The target, a bacterial putrescine-binding periplasmic protein: MMMKWLVLLFAVSTGAFAAERTVVVYNWAEYLPDEVIRQFTKETGIRVRYSTFDNNESMYAKVKSLNAGGYDIVVPSAYYVYRMRKENLLAPLDRSRLSNFDKLDPRLLDQAHDPGNVYSVPYLWGSSGIAVDGKRVDPATVKRWADLWRPEFKGKLLLLDDMRDVFGIALKTLGYSANTRNPAEIQAAFEKLRELLPNVKMFNADSPKSAYLAGEVAAGQIWNGEAFMAALEKPSLSYVYPQEGALLWMDNLVIPRNARNVAEAHAFIDFLLRPEIARRISAEIGYSSPNKAAVDAMPPKLRNNRTVNPTAEDLAGAEFQTDVGDAQALYEQYWSRLKAGR

The starting design, a 92-residue minibinder: NDEEANRDFKQLEKMFRRLHRLDLEKYAASPDDDPEEVAEKDASLAAEMAEFSRLVDERVRKHGGGDASPFAKFTIARALTRRGVLQGMEAE

Predicted starting complex, target first:
Amino acid sequence: MMMKWLVLLFAVSTGAFAAERTVVVYNWAEYLPDEVIRQFTKETGIRVRYSTFDNNESMYAKVKSLNAGGYDIVVPSAYYVYRMRKENLLAPLDRSRLSNFDKLDPRLLDQAHDPGNVYSVPYLWGSSGIAVDGKRVDPATVKRWADLWRPEFKGKLLLLDDMRDVFGIALKTLGYSANTRNPAEIQAAFEKLRELLPNVKMFNADSPKSAYLAGEVAAGQIWNGEAFMAALEKPSLSYVYPQEGALLWMDNLVIPRNARNVAEAHAFIDFLLRPEIARRISAEIGYSSPNKAAVDAMPPKLRNNRTVNPTAEDLAGAEFQTDVGDAQALYEQYWSRLKAGR
Amino acid sequence: NDEEANRDFKQLEKMFRRLHRLDLEKYAASPDDDPEEVAEKDASLAAEMAEFSRLVDERVRKHGGGDASPFAKFTIARALTRRGVLQGMEAE
Repeated sequence: MMMKWLVLLFAVSTGAFAAERTVVVYNWAEYLPDEVIRQFTKETGIRVRYSTFDNNESMYAKVKSLNAGGYDIVVPSAYYVYRMRKENLLAPLDRSRLSNFDKLDPRLLDQAHDPGNVYSVPYLWGSSGIAVDGKRVDPATVKRWADLWRPEFKGKLLLLDDMRDVFGIALKTLGYSANTRNPAEIQAAFEKLRELLPNVKMFNADSPKSAYLAGEVAAGQIWNGEAFMAALEKPSLSYVYPQEGALLWMDNLVIPRNARNVAEAHAFIDFLLRPEIARRISAEIGYSSPNKAAVDAMPPKLRNNRTVNPTAEDLAGAEFQTDVGDAQALYEQYWSRLKAGR
Repeated sequence: NDEEANRDFKQLEKMFRRLHRLDLEKYAASPDDDPEEVAEKDASLAAEMAEFSRLVDERVRKHGGGDASPFAKFTIARALTRRGVLQGMEAE
């Protein structure tokens, strides 16, 4: 058993003083450069034990199964921060241990999911919007989510394999909130999405950029960081902020209520908040940084890249995804039907 | 197998992301920057780009045999494209 081996190795390698300091981190796959972890350990002597998840639901179930006690830092999306707060799964942050908190963009703080940022620190944020392969489609002709319904896109679109992102397309096209709990609006969005299905070649959340790079689709939905990385390899691929409003998300650093290494968790969070570290994470992962000092310090080519660093005009009409309460089950029922082609 | 190919080429993707960031930082250098620090950064970047190219060649040889899977063939093509991207940036 690996635990027995770790204990044996630890006992052999330690002196009379103290056990090795550790922080246990549970984050999205491919969401933190390995060298950032190595630098933290080199500077502090704190070992990072790093595990990954691929969706909020699995992360949430795991944290609950461990009674909020197996991890020291978890990185949920905003609407799961809200849920986890309401269920008393999170510890309040000690802001006196976060000297770099004031580096964050005030516009991304004090949101509905965590008023006053009592429990959470923004880590990365971004959008889902429209990818257009400029070798196949004139990008100037694609400005709205509604443009995806055009007949020339028959069998040519990618949609993200993500319920809230896909429903958000139709809701925004119909003039509704992406966070609606209204059953009639959700049903209308479902019917609108059924009209889109003939244009959809695939649903993909595993590696959306790969489908665009392989030429399997001509246009569709994508997360901005996937589009940013894809455009490095295929400059004809463009990212469009839809006029009805892009769909925004934010992933946040939180400390589970029964975390064992709280001091080390704060040290790691504060390290990630250093402008040079936050800038490196954004540049290498390809998503937007909530750290204003980091964005201000970016090389001009990255700072002015509107895929990663959108303007206020780009974000007109955009909404952060929020918890939809009891409507979650209704979204899931329609999502299942949509994926089955019914 | 495709799991081993995926691990090997995901490692190269991480290096590509890092090298791209370092190149962006190189072109943002100011005339006021310490010349010795700039030269050290330039040398480090060149060494990492050389290591990336070496690893691309190694992984192409490892996974690129005549019966390479469609997945392996695609990831090899992307690795070669990324090498070309970095070489184009370096030449500029």

Two binder helices covered the site. Helix 1 paired charges with target E30, D34, E35, K209 and E284, and laid side chains against target M229, L232 and P299. Helix 3 met target S210, L213, A214 and E233. All structures and outcomes here were computed, and experiments might show different effects on binding. Each design was made from the best so far, the incumbent, and compared with it.

The F16H/R18S variant was dropped, being predicted to bind far worse. Binder F16 had rested on target M229 and L232, and binder R18 had formed a salt bridge with target E35. The variant could not be placed reliably on the target. A more polar ring on a nonpolar patch and a lost ion pair were both plausible causes.

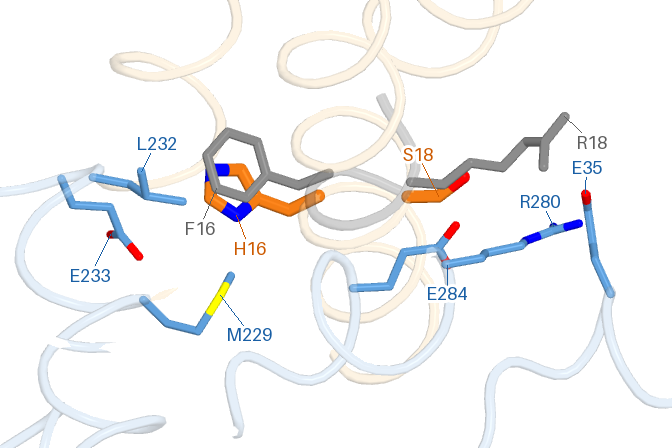
F16H/R18S overlaid on the incumbent's pose near target E35, M229 and L232, with old side chains gray, new ones orange and target residues blue. Only one of the repeated predictions is pictured each time, with dashes for its possible hydrogen bonds; some don't hold up in repeat predictions, and the text doesn't count them.

The binder bearing R18M/R82D was predicted to hold the target far more weakly than the incumbent. Its two arginines had paired with target E35 and E233, respectively, and no dependable binding mode remained. Methionine offered no charge, while aspartate would be expected to repel the target's E233.

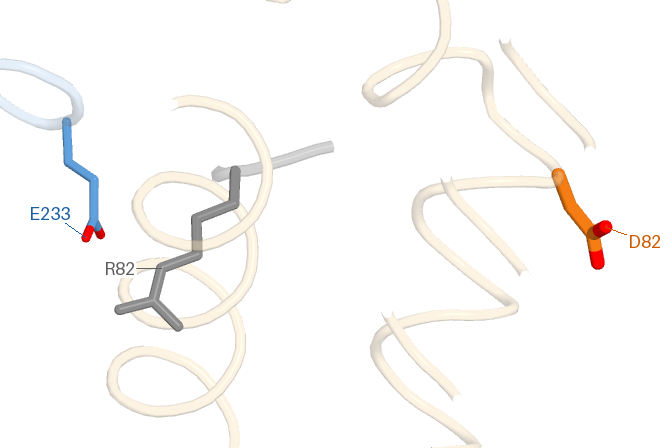
R82D overlaid on the incumbent's pose beside target E233.

For R78K/R82Q, the modelled interface bound far worse. Both arginines had formed salt bridges with target E233, and binder R78 had also lain against target L213 and hydrogen-bonded to target S210. The new arrangement was uncertain, but keeping a single positive charge across the two positions was apparently not enough.

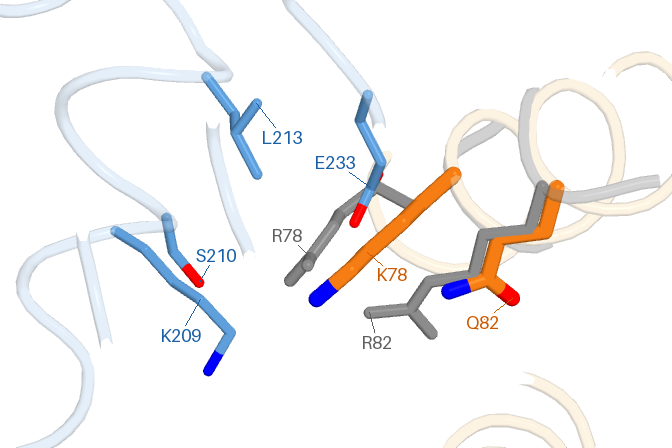
R78K/R82Q overlaid on the incumbent's pose with target K209, S210, L213 and E233.

The predicted affinity of A28L/R78F came out far behind the incumbent's. No trustworthy complex emerged. Leucine may have crowded target P299, where the small binder A28 had fitted, and phenylalanine could supply neither the salt bridge nor the hydrogen bond of binder R78.

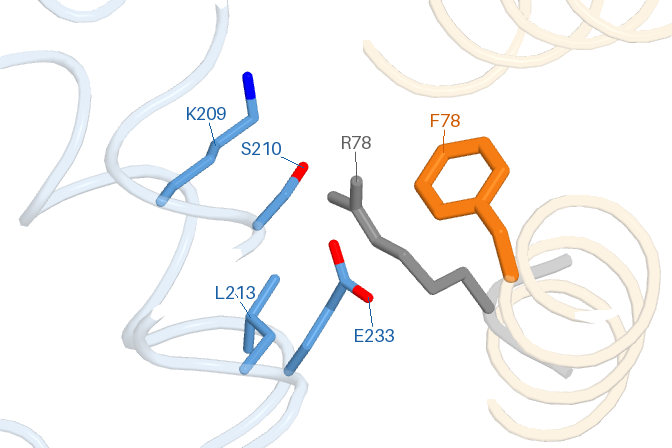
R78F overlaid on the incumbent's pose near target S210, L213 and E233.

The R21Y/T75S variant was a keeper, predicted to bind better, and became the incumbent. Binder R21 had paired with target E284 but sat close to the like charge of target R280. Tyrosine gave up that salt bridge, kept the packing against target R280 and A283, reached target P299 and L302, and hydrogen-bonded to target R279. Broader packing and less repulsion probably explained the gain, although T75S, without a steady contact before or after, was not tested separately.

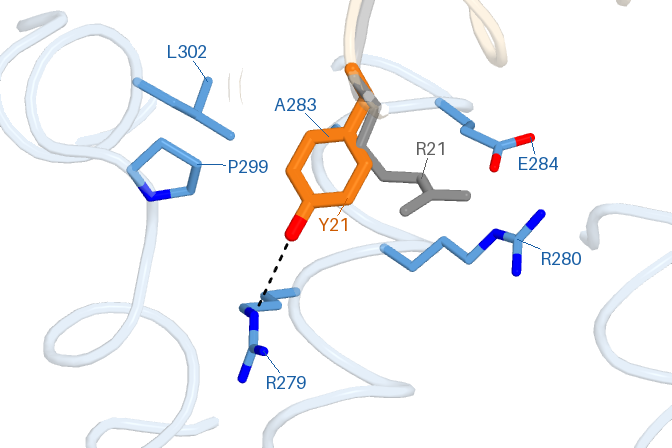
R21Y among target R279, R280, A283, E284, P299 and L302.

The binder bearing E40R/R82K was predicted to stick better than the incumbent, and both mutations were carried forward. Lysine still leaned on target E233 but lacked the arginine's salt bridge, and binder position 40, on helix 2, made no lasting contact in either form. The contacts did not explain the improvement.

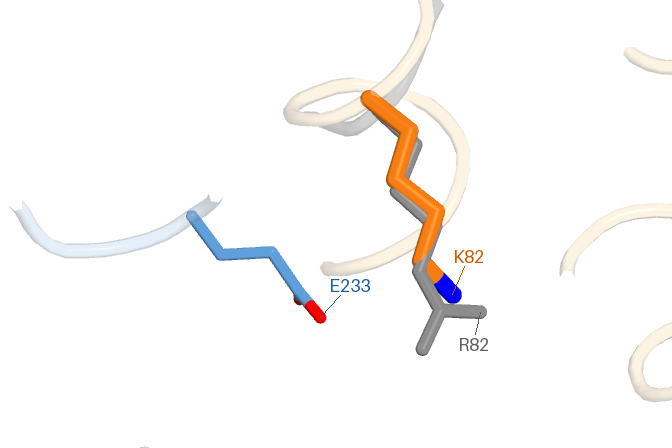
R82K beside target E233.

For R78N/E92N, the computed interface bound far worse. The short N78 only grazed target E233, giving up the salt bridge and the packing on target L213, while binder position 92 lost a faint contact with target K301. Helix 1 contacts changed too: binder Y21 lost its hold on target R279 and P299. Gains elsewhere, including salt bridges to target D34 and E35, evidently did not compensate.

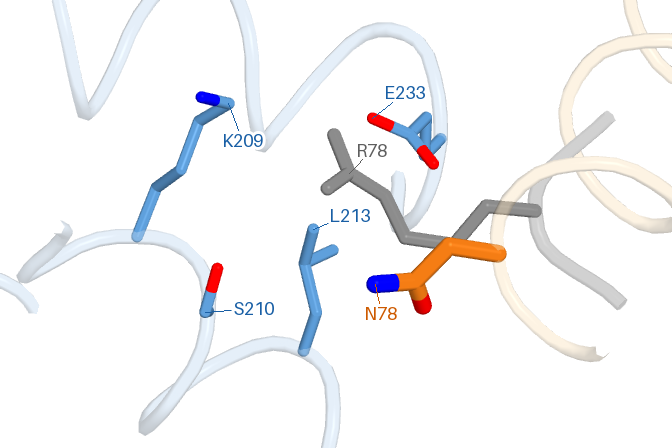
R78N with target K209, S210, L213 and E233.

The predicted affinity of T81N/V85I came out about even, and the incumbent stayed. Binder position 81 exchanged packing on target E233 for a hydrogen bond to its backbone, and position 85, which had brushed target L232, now brushed E233 as well. Binder R17 lost its hydrogen bond to the backbone of target I285, so small gains and losses may have cancelled.

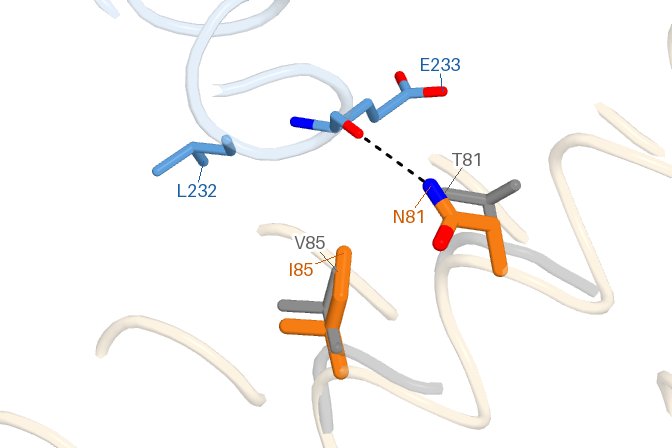
T81N/V85I beside target L232 and E233.

The K10A/E92L variant brought no appreciable gain or loss in predicted binding and was set aside. Alanine removed the salt bridge to target E30, and leucine lost the glancing contact with target K301. That ion pair appeared dispensable, as salt bridges exposed to water often are.

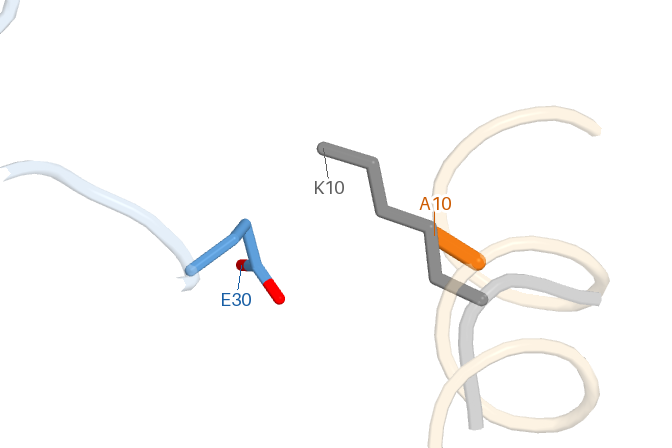
K10A beside target E30.

The binder bearing E13Q/R78K was predicted to hold far more weakly than the incumbent. It found no well-defined position on the target. Binder E13 had paired with target K209, possibly offsetting that lysine's closeness to binder R78. Lysine at 78 preserved the charge but lacked the flat guanidinium group, which may suit both packing on target L213 and pairing with target E233.

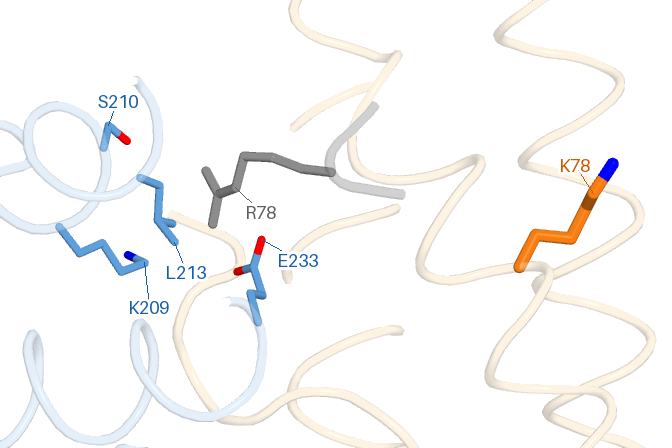
R78K overlaid on the incumbent's pose near target K209, L213 and E233.

For Y21H/E25Y, the modelled interface bound far worse. Both original residues had engaged target R279, binder Y21 through a hydrogen bond and binder E25 through a salt bridge. The variant's placement was unreliable, but histidine was probably too short to reproduce the tyrosine's contacts, and Y25 carried no complementary charge.

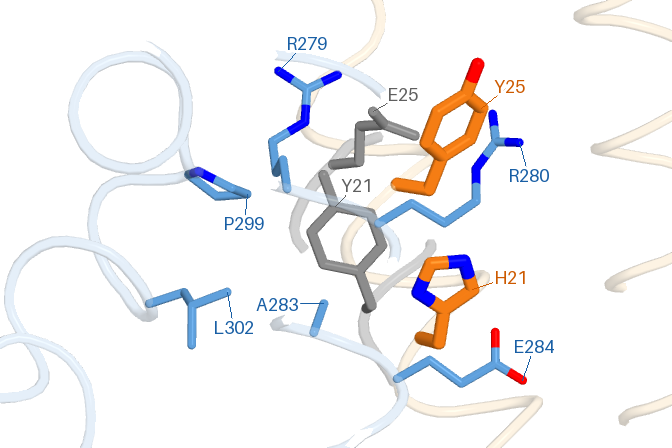
Y21H/E25Y with target R279, R280, A283, P299 and L302.

The computed affinity of Y21K/R78Q fell far behind the incumbent's. The complex was too uncertain to inspect. Lysine would have returned a positive charge to the neighbourhood of target R280 while removing the aromatic packing, and neutral glutamine could not form a salt bridge with target E233.

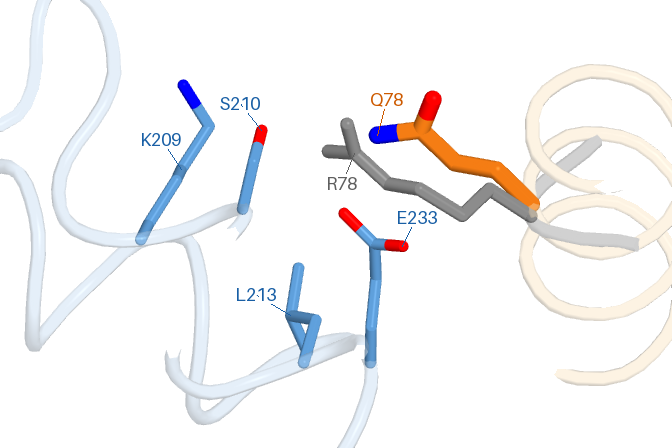
R78Q overlaid on the incumbent's pose near target K209, L213 and E233.

The L24M/R78Y variant was discarded, with far worse predicted binding. Binder L24 had nestled against target P299 and K301, and the variant gave no convincing binding geometry. Methionine was the more conservative change, so suspicion fell on the lost charge opposite target E233, though the two effects were not separated.

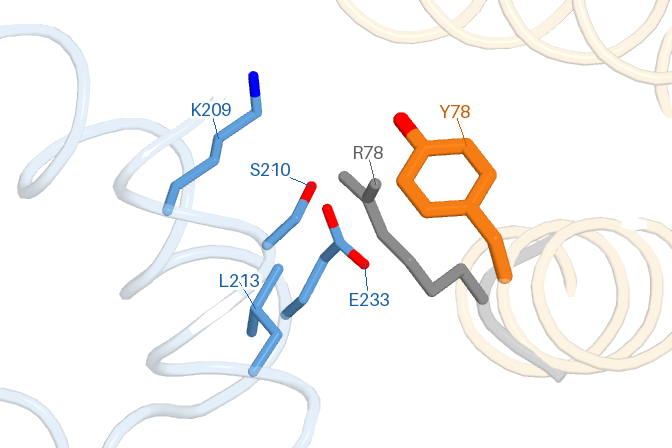
R78Y overlaid on the incumbent's pose near target S210, L213 and E233.

The binder bearing R17Y/L24Y was predicted to stick far worse than the incumbent. Binder R17 had lain on target M229 and E284 and hydrogen-bonded to the backbone of target E284 and I285. Tyrosine packed against target M229 and L232 without those bonds. Binder Y24 kept the leucine's partners, but binder Y21 lost target R279, P299 and L302 while gaining E284. The missing backbone bonds or the added bulk may have unsettled helix 1.

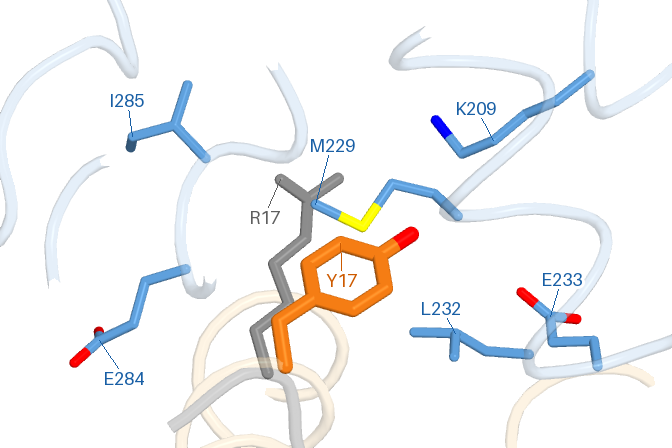
R17Y among target M229, L232, E284 and I285.

For L80K/K82R, the computed interface bound worse. The restored arginine regained its salt bridge with target E233, and binder R18 gained one with target E35, so the contacts gave no reason for the decline. Binder position 80 had no stable target contact either way, but replacing its leucine with a charge might have disturbed the binder's own packing.

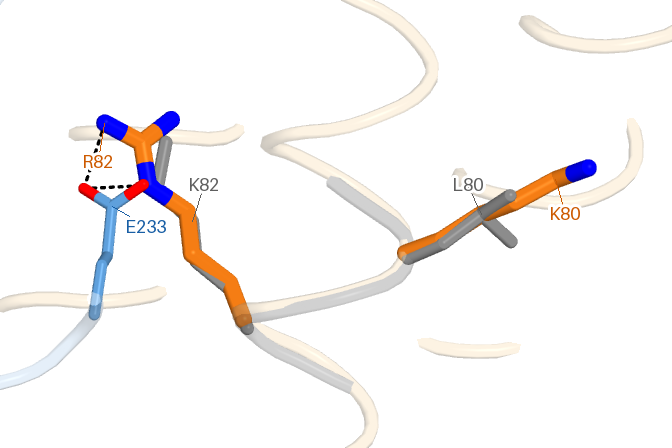
L80K/K82R with target E233.

The predicted affinity of L22R/A28K came out far behind. Binder L22 had skimmed target R280, and binder A28 had sat against target P299. With no credible complex to examine, repulsion between the arginines and crowding at the proline remained conjectures.

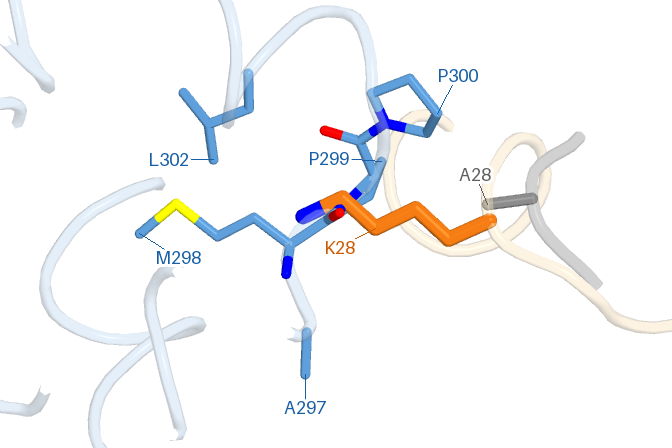
A28K overlaid on the incumbent's pose near target M298, P299 and P300.

The Y27H/E92Q variant was kept, being predicted to bind better. Binder position 27 had no persistent target contact before or after, and position 92 still only grazed target K301. Binder R18 gained a salt bridge with target E35, but this had also appeared in losing designs, so the contacts left the gain unexplained.

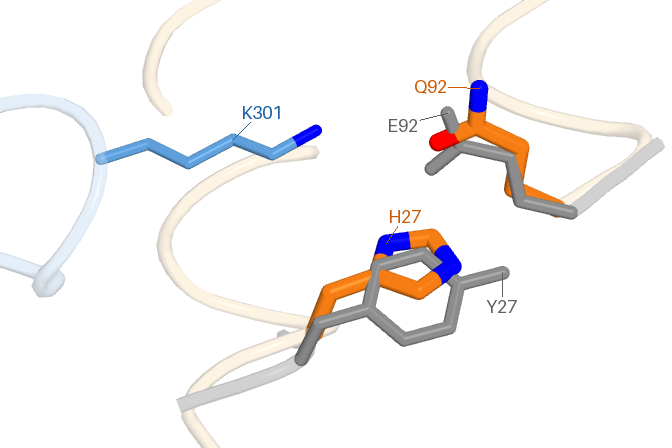
Y27H/E92Q with target K301.

The best design overall carried R21Y/Y27H/E40R/T75S/R82K/E92Q and was predicted to bind far better than the start, with a confidently modelled interface.

Its sequence: NDEEANRDFKQLEKMFRRLHYLDLEKHAASPDDDPEEVARKDASLAAEMAEFSRLVDERVRKHGGGDASPFAKFSIARALTKRGVLQGMEAQ

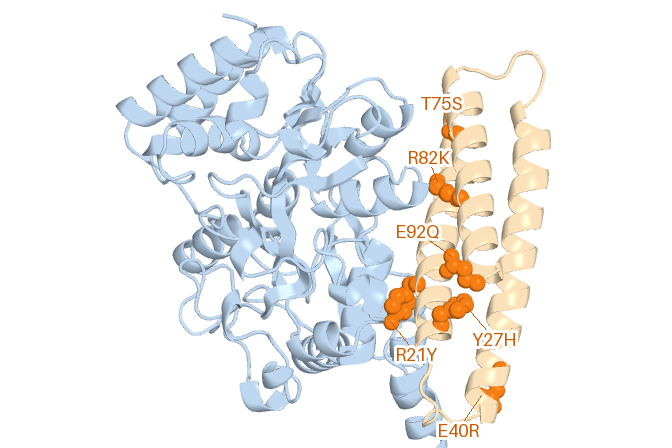
The final complex, with the target pale blue, the binder pale orange and side chains that differ from the start as orange spheres.

Against this target, the predictions favored arginine at binder position 78, spanning target S210, L213 and E233. Every design that replaced it, even with lysine, fared far worse, although each carried a second mutation. On helix 1 they favored tyrosine at 21 against the target's basic R279 and R280 and nearby nonpolar surface, and arginine at 17 to reach the target backbone. The best binder also retained acidic E13 and E25 opposite target K209 and R279, nonpolar F16, L24 and F74 for packing, and a small A28 against target P299. Lysine served at binder position 82, while positions 10, 81, 85 and 92 tolerated change. With the caution that mutations came in pairs, the predictions argued against an acid facing target E233, added positive charge near target R280, large side chains at binder position 28, and tyrosines at binder positions 17 and 24 together.